Antibody Fv substitutions against a Strongyloidea phosphoribosyltransferase domain-containing protein

Target sequence: MAHRRVLLLYPVVSTGTTVLKAISALMDSKVEEENIYLTTLFITPHSIKTICKKFPRVTVITSDVTTGVPYSFAMKYFGTD

Starting Fv, numbered sequentially along each chain: VH: EVQLVESGGGLIQPGGSLRLSCAASGLTVGDYSLSWVRQAPGKGLEWVSVILGGGRTYYADSVKGRFTISRDNSKNTLYLQMNSLRAEDTAVYYCARLSLYESSWGQGTLVTVSS VL: DIQMTQSPSSLSASVGDRVTITCQASQDDFNFINWYQQKPGKAPKLLIYDTSSLQTGVPSRFSGSGSGTDFTFTISSLQPEDIATYYCQQYDPPSTTFGQGTRLEIK

The two are predicted to dock like this:
Amino acid sequence: MAHRRVLLLYPVVSTGTTVLKAISALMDSKVEEENIYLTTLFITPHSIKTICKKFPRVTVITSDVTTGVPYSFAMKYFGTD
Amino acid sequence: EVQLVESGGGLIQPGGSLRLSCAASGLTVGDYSLSWVRQAPGKGLEWVSVILGGGRTYYADSVKGRFTISRDNSKNTLYLQMNSLRAEDTAVYYCARLSLYESSWGQGTLVTVSS
Amino acid sequence: DIQMTQSPSSLSASVGDRVTITCQASQDDFNFINWYQQKPGKAPKLLIYDTSSLQTGVPSRFSGSGSGTDFTFTISSLQPEDIATYYCQQYDPPSTTFGQGTRLEIK
Repeated sequence: MAHRRVLLLYPVVSTGTTVLKAISALMDSKVEEENIYLTTLFITPHSIKTICKKFPRVTVITSDVTTGVPYSFAMKYFGTD
Repeated sequence: EVQLVESGGGLIQPGGSLRLSCAASGLTVGDYSLSWVRQAPGKGLEWVSVILGGGRTYYADSVKGRFTISRDNSKNTLYLQMNSLRAEDTAVYYCARLSLYESSWGQGTLVTVSS
Repeated sequence: DIQMTQSPSSLSASVGDRVTITCQASQDDFNFINWYQQKPGKAPKLLIYDTSSLQTGVPSRFSGSGSGTDFTFTISSLQPEDIATYYCQQYDPPSTTFGQGTRLEIK
């Protein structure tokens, strides 16, 4: 039995759309949900709630859960939604 | 090119059992998610079940406990075991490869549940 | 469970008309919305994925838009070959949900 752990690195998670698509694509293949680790610097409460509701076996590791992620900062430095 | 061919449909009495098969080509059944979707005559599409690439299975509430999705990777074939069939299970059953960006469907196999 | 409410249930229009079909999700959690065309006796065909992205080989007269819970599918200029039933679908892995369908006819 192959136990492949996958680390997803997303510095800023605002709406969570890109992360949800990435997790869905991994689970569409052979990757087990419990082997997926989402690592962020900043994540919104909405995004973490949605991700944990849809994928309760995914481990989320973050530096900060904040409603205050500056959109201009995220777009300037990371270019993610 | 992904091709999906369903078989095993037919006429069955209420309470009976039937196993549907879906032979796949152009896709390795054991590596990707595959779903069953059904359509009652003159009605809309209803998702039934999925087996994920990793092997975990999920079911619509209407079929939980009665239907079992499975696969045989050596035959590259997906199955749906249907038990305790009811008249409302009468439908065309499609095997489908459904992902974020992919949609491949078989032509369907008819299951009729009637006294 | 997310419910997809599609309207109208049927629609008649003339060749060249702009046709609009709507779909409303019961929740605004994460809505990856696809649109399908199904002709009688055939399997569904994907036209639009992820709200607005056109599938390869699909004519540009088809488009999609929307956000939150409200989504729209548009045929800019109806052609005779567009007679079909149209379904919205929420791809919500591990599961998925379809709208009840819109039957499109030519006047």

All structures and binding outcomes here come from computed models, not measurements.

1. Light-chain Phe32→Trp changes a CDR-L1 ring that packs against Lys21 in a target helix. Predicted affinity holds steady, so the starting design remains the reference. Trp also packs against Lys21, which suggests that either ring can cover the lysine's hydrocarbon stem.

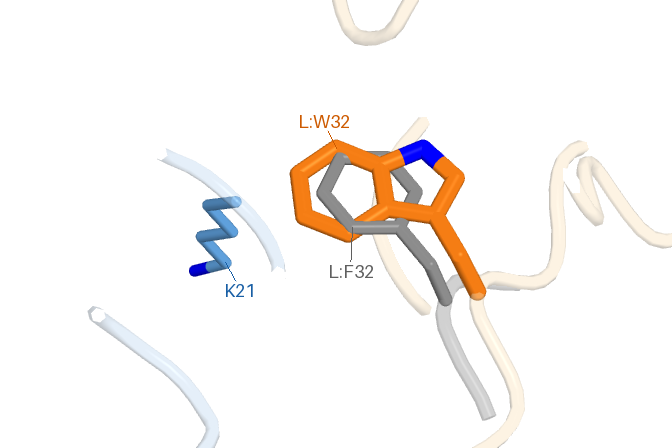
Light-chain Phe32→Trp beside target Lys21, with the old side chain gray, the new one orange and target residues blue. These views use one predicted model apiece and draw its polar contacts as dashes; the text goes by what most predictions agree on, which may be fewer bonds.

2. Heavy-chain Ser33→His replaces a CDR-H1 serine that nestles against target Asp28, hydrogen bonding to its side chain and backbone. The modelled complex is much looser than the reference. No reliable pose emerges, but a rigid ring probably fits poorly where the small hydroxyl sits.

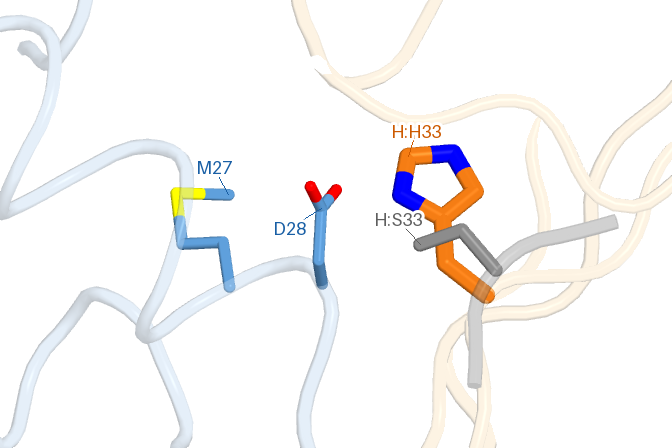
Heavy-chain Ser33→His with target Met27 and Asp28.

3. Heavy-chain Tyr32→Met alters a CDR-H1 residue that only grazes target Asp28. The prediction places it level with the reference, which stays. Met is just as peripheral. The light chain gains hydrogen bonds while heavy-chain Ser33 loses some contact with Asp28, and these shifts may offset each other.

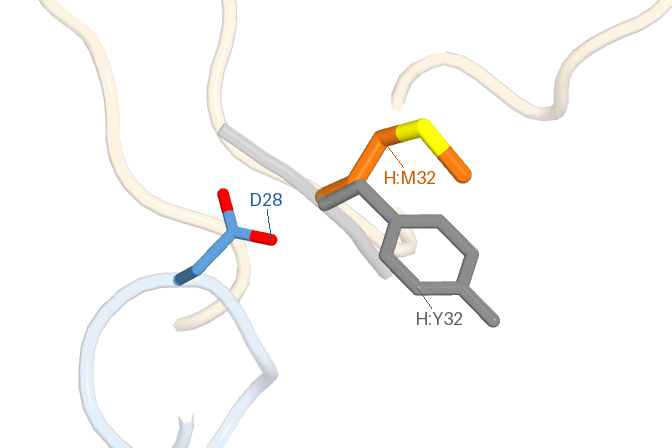
Heavy-chain Tyr32→Met near target Asp28.

4. Heavy-chain Arg97→Lys + Leu100→Gln changes CDR-H3, where Arg forms a salt bridge with target Asp28 and Leu packs against target Lys21 and Ser24. Predicted affinity declines, and the model finds no dependable pose. Lys keeps the charge but lacks arginine's reach and forked head, while Gln makes a hydrophobic contact polar. Either could be responsible.

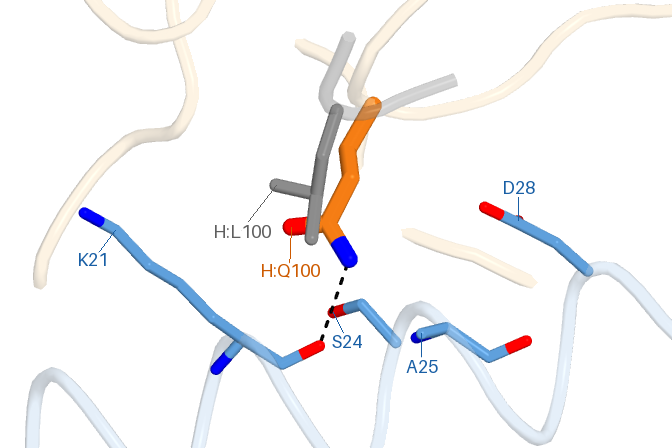
Heavy-chain Leu100→Gln with target Lys21, Ser24, Ala25 and Asp28.

5. Heavy-chain Gly53→Asp + Gly54→Glu adds acids to CDR-H2. Gly53 skims target residues Met27 through Lys30, and Gly54 makes a backbone hydrogen bond with target Ser29. The complex is predicted to be much looser than the reference, and its geometry is uncertain. The new side chains may crowd this close backbone approach or repel target Asp28, Glu32 and Glu33.

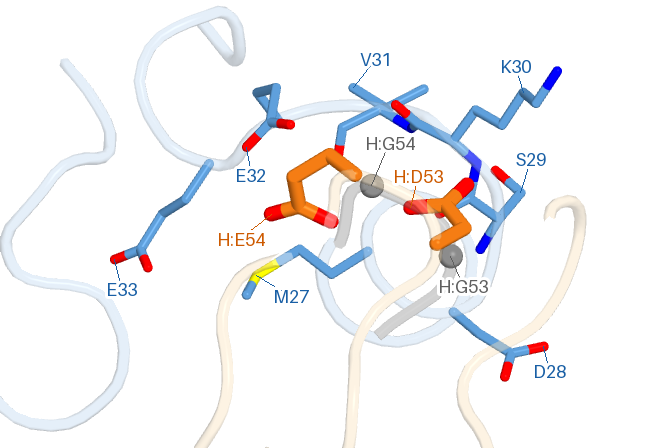
Heavy-chain Gly53→Asp + Gly54→Glu laid onto the reference pose, with target Met27 through Glu33.

6. Light-chain Asp50→Asn swaps out the CDR-L2 acid that forms a salt bridge with target Lys21. The prediction puts it below the reference, with no trustworthy pose. Asn is nearly the same size as Asp, so the missing negative charge is the likely cause.

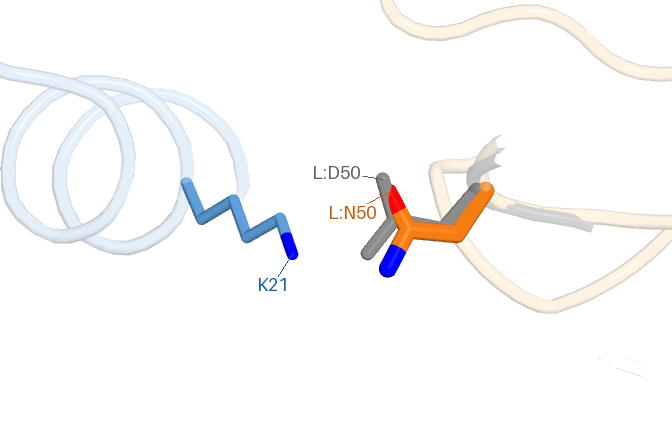
Light-chain Asp50→Asn beside target Lys21.

7. Heavy-chain Asp31→Trp + Gly54→Glu changes a CDR-H1 acid that packs and forms a salt bridge with target Lys30, along with the glycine bonded to target Ser29. Predicted affinity falls sharply, and the pose is unresolved. Trp cannot supply the salt bridge, and Glu again puts an acid near an acidic loop. Gly54→Glu is shared with trial 5, which makes it suspect, but neither trial isolates it.

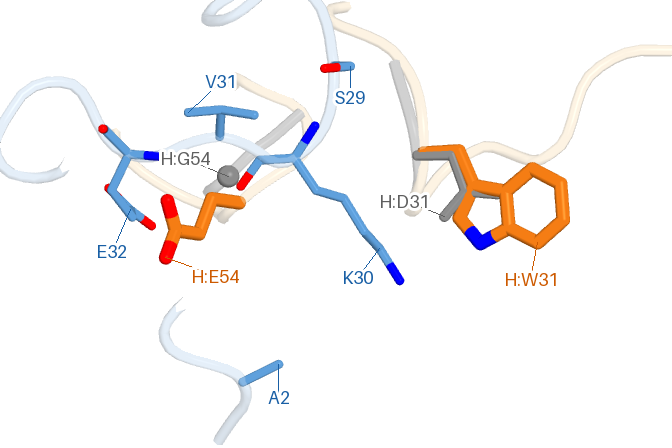
Heavy-chain Asp31→Trp + Gly54→Glu laid onto the reference pose, with target Ala2 and Ser29 through Glu32.

8. Light-chain Pro94→Arg replaces a CDR-L3 proline that has no consistent contact with the target. The modelled complex is tighter, and this variant becomes the reference. Arg packs against target Met27 and Phe55, forms a salt bridge with Glu33 and hydrogen bonds to the Lys54 backbone. It probably suits the site because its long stem covers hydrophobic residues while its charged tip reaches polar partners. Elsewhere, heavy-chain Arg56 picks up a salt bridge with target Glu32, and heavy-chain Gly53 a backbone hydrogen bond with target Asp28.

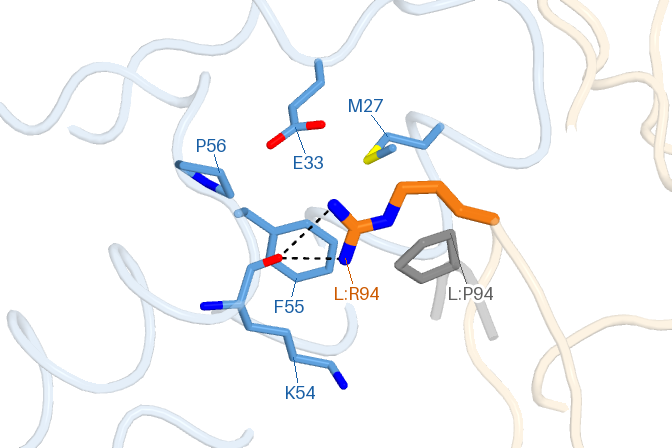
Light-chain Pro94→Arg with target Met27, Glu33, Lys54, Phe55 and Pro56.

9. Heavy-chain Arg97→Asn changes, on its own, the CDR-H3 residue that forms a salt bridge with target Asp28. The prediction places it far below the reference. Asn makes no lasting contact, and although light-chain Tyr91 now hydrogen bonds to Asp28, heavy-chain Gly53 and Gly54 lose backbone bonds to the target. The long, charged arginine appears to anchor this whole region.

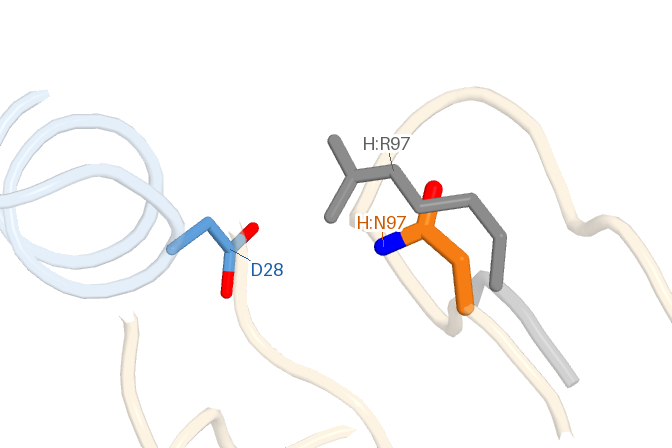
Heavy-chain Arg97→Asn near target Asp28.

10. Heavy-chain Arg56→His + light-chain Pro93→Met involves CDR-H2 and CDR-L3. Arg forms salt bridges with target Glu32 and Glu34, despite lying near target Arg57, and Pro packs against target Ser24 and Met27. Predicted affinity declines. His offers only a hydrogen bond to Glu32, Met keeps proline's partners, and CDR-H2 loses backbone bonds to target Asp28 and Ser29. The lost charge pairing is a plausible cause, though losing proline's rigidity may also matter.

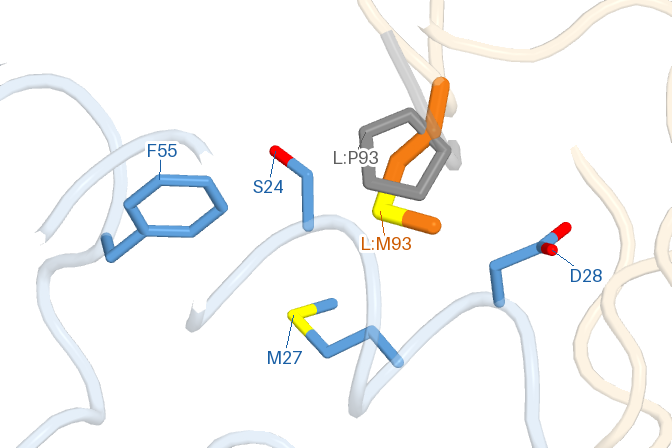
Light-chain Pro93→Met with target Ser24, Met27, Asp28 and Phe55.

11. Heavy-chain Ser33→Arg + light-chain Phe32→Asp replaces the serine bonded to target Asp28 and the ring that now packs against target Leu20 and Lys21. The complex is predicted to be looser than the reference. Arg forms a salt bridge with Asp28, but the new Asp hardly reaches Lys21, and CDR-H2 again loses backbone bonds. Charge matching apparently fails to make up for lost packing, crowding at heavy-chain position 33, or both.

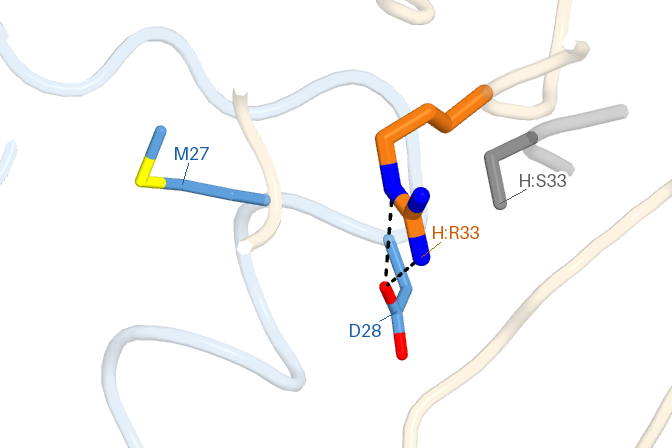
Heavy-chain Ser33→Arg with target Met27 and Asp28.

12. Heavy-chain Leu98→Tyr enlarges a CDR-H3 residue that only brushes target Asp28. The prediction puts it level with the reference, and it is not carried forward. Tyr makes no more contact than Leu, so this side chain probably contributes little to the interface.

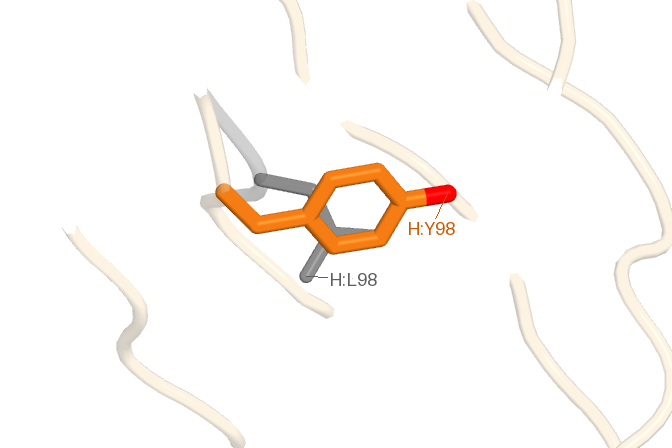
Heavy-chain Leu98→Tyr, with no target residue close enough to draw.

13. Light-chain Phe32→Lys puts a positive charge in place of the ring lying against target Leu20 and Lys21. Predicted affinity declines. Lys packs against target Thr17 instead, and neighbouring light-chain Phe30 shifts its contacts. Lost aromatic packing would explain this and fit the Asp variant too, and repulsion from target Lys21 may add to the cost.

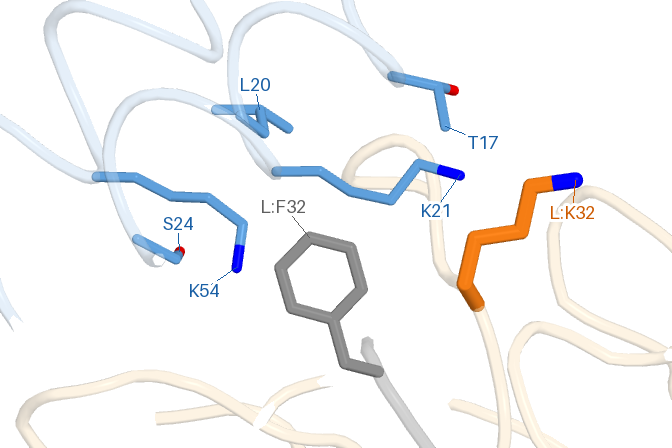
Light-chain Phe32→Lys with target Thr17, Leu20, Lys21, Ser24 and Lys54.

14. Heavy-chain Ser99→Thr + light-chain Pro93→His changes a CDR-H3 serine at the fringe of target Asp28 and the proline packed against target Ser24 and Met27. The modelled complex is looser than the reference. Thr stays peripheral, while His trades Ser24 for target Phe55. Heavy-chain Gly53 loses its backbone bonds, and heavy-chain Arg56 its salt bridge with target Glu32. As in trial 10, replacing proline may shift the fit, but the substitutions cannot be separated.

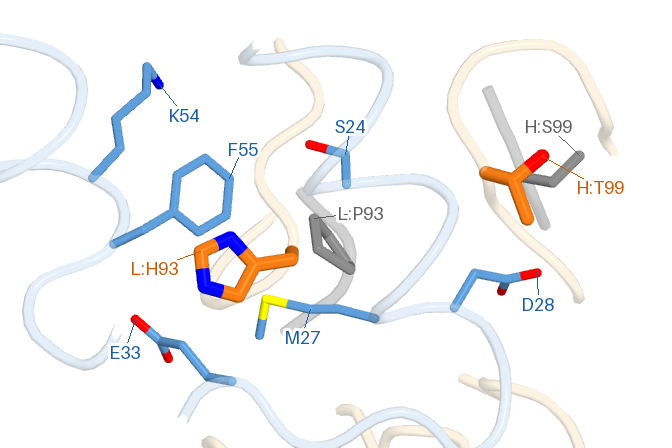
Heavy-chain Ser99→Thr + light-chain Pro93→His with target Ser24, Met27, Asp28, Glu33, Lys54 and Phe55.

15. Heavy-chain Gly54→Ser + light-chain Phe32→Trp revisits the glycine bonded to target Ser29 and the ring against target Leu20 and Lys21. The prediction places the pair above the reference, and both are kept. Ser preserves the backbone bond and adds packing against target Lys30 and Glu32. Trp keeps the old partners and extends to target Ser24, Lys54 and Phe55. Broader packing probably explains the gain, but neither substitution can claim it alone: Trp made no clear difference in trial 1, before light-chain Arg94 was present, and Ser is never tested singly.

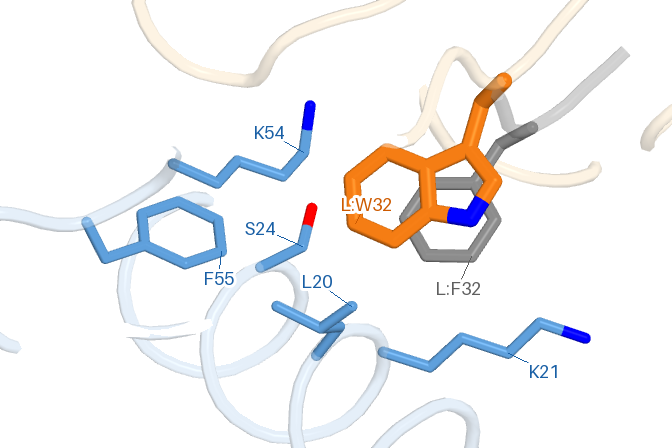
Light-chain Phe32→Trp with target Leu20, Lys21, Ser24, Lys54 and Phe55.

The best design overall carries heavy-chain Gly54→Ser + light-chain Phe32→Trp + light-chain Pro94→Arg. It is predicted to bind far better than the starting Fv, with moderate confidence in the modelled interface.

Final sequence: VH: EVQLVESGGGLIQPGGSLRLSCAASGLTVGDYSLSWVRQAPGKGLEWVSVILGSGRTYYADSVKGRFTISRDNSKNTLYLQMNSLRAEDTAVYYCARLSLYESSWGQGTLVTVSS VL: DIQMTQSPSSLSASVGDRVTITCQASQDDFNWINWYQQKPGKAPKLLIYDTSSLQTGVPSRFSGSGSGTDFTFTISSLQPEDIATYYCQQYDPRSTTFGQGTRLEIK

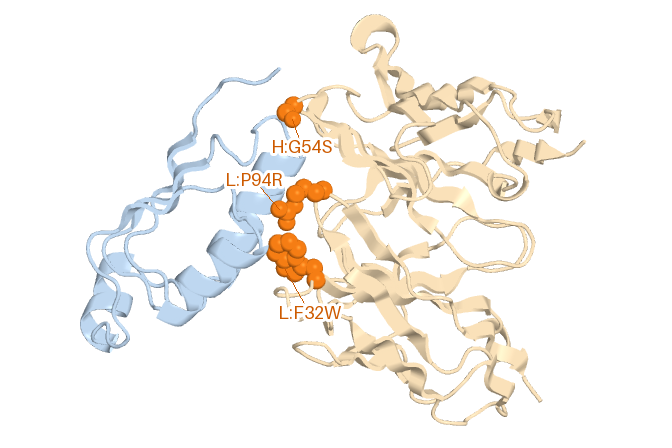
The whole final complex, with the target pale blue, the binder pale orange and side chains that differ from the start as orange spheres.

The predictions favor a binder that surrounds target Asp28 with a long positive side chain at heavy-chain Arg97 and a small hydroxyl at heavy-chain Ser33. The adjoining target loop suits small, uncharged residues at heavy-chain 53 and 54, which let the backbones pair. Its glutamates are met by heavy-chain Arg56 and light-chain Arg94, the latter also covering target Met27 and Phe55.

The target's lysines pair with acids: Lys21 with light-chain Asp50, Lys30 with heavy-chain Asp31, Lys53 with light-chain Asp29 and Lys54 with light-chain Asp92, although only Asp50 is tested alone. The helical surface around target Leu20, Lys21 and Ser24 suits an aromatic ring at light-chain 32, flanked by hydrophobic light-chain Phe30, light-chain Pro93 and heavy-chain Leu100.

The models argue against neutralizing heavy-chain Arg97 or light-chain Asp50, enlarging heavy-chain Ser33, or putting a charge at light-chain 32. With less certainty, since the evidence comes from paired substitutions, they also disfavor acids at heavy-chain 53 and 54 and replacing light-chain Pro93.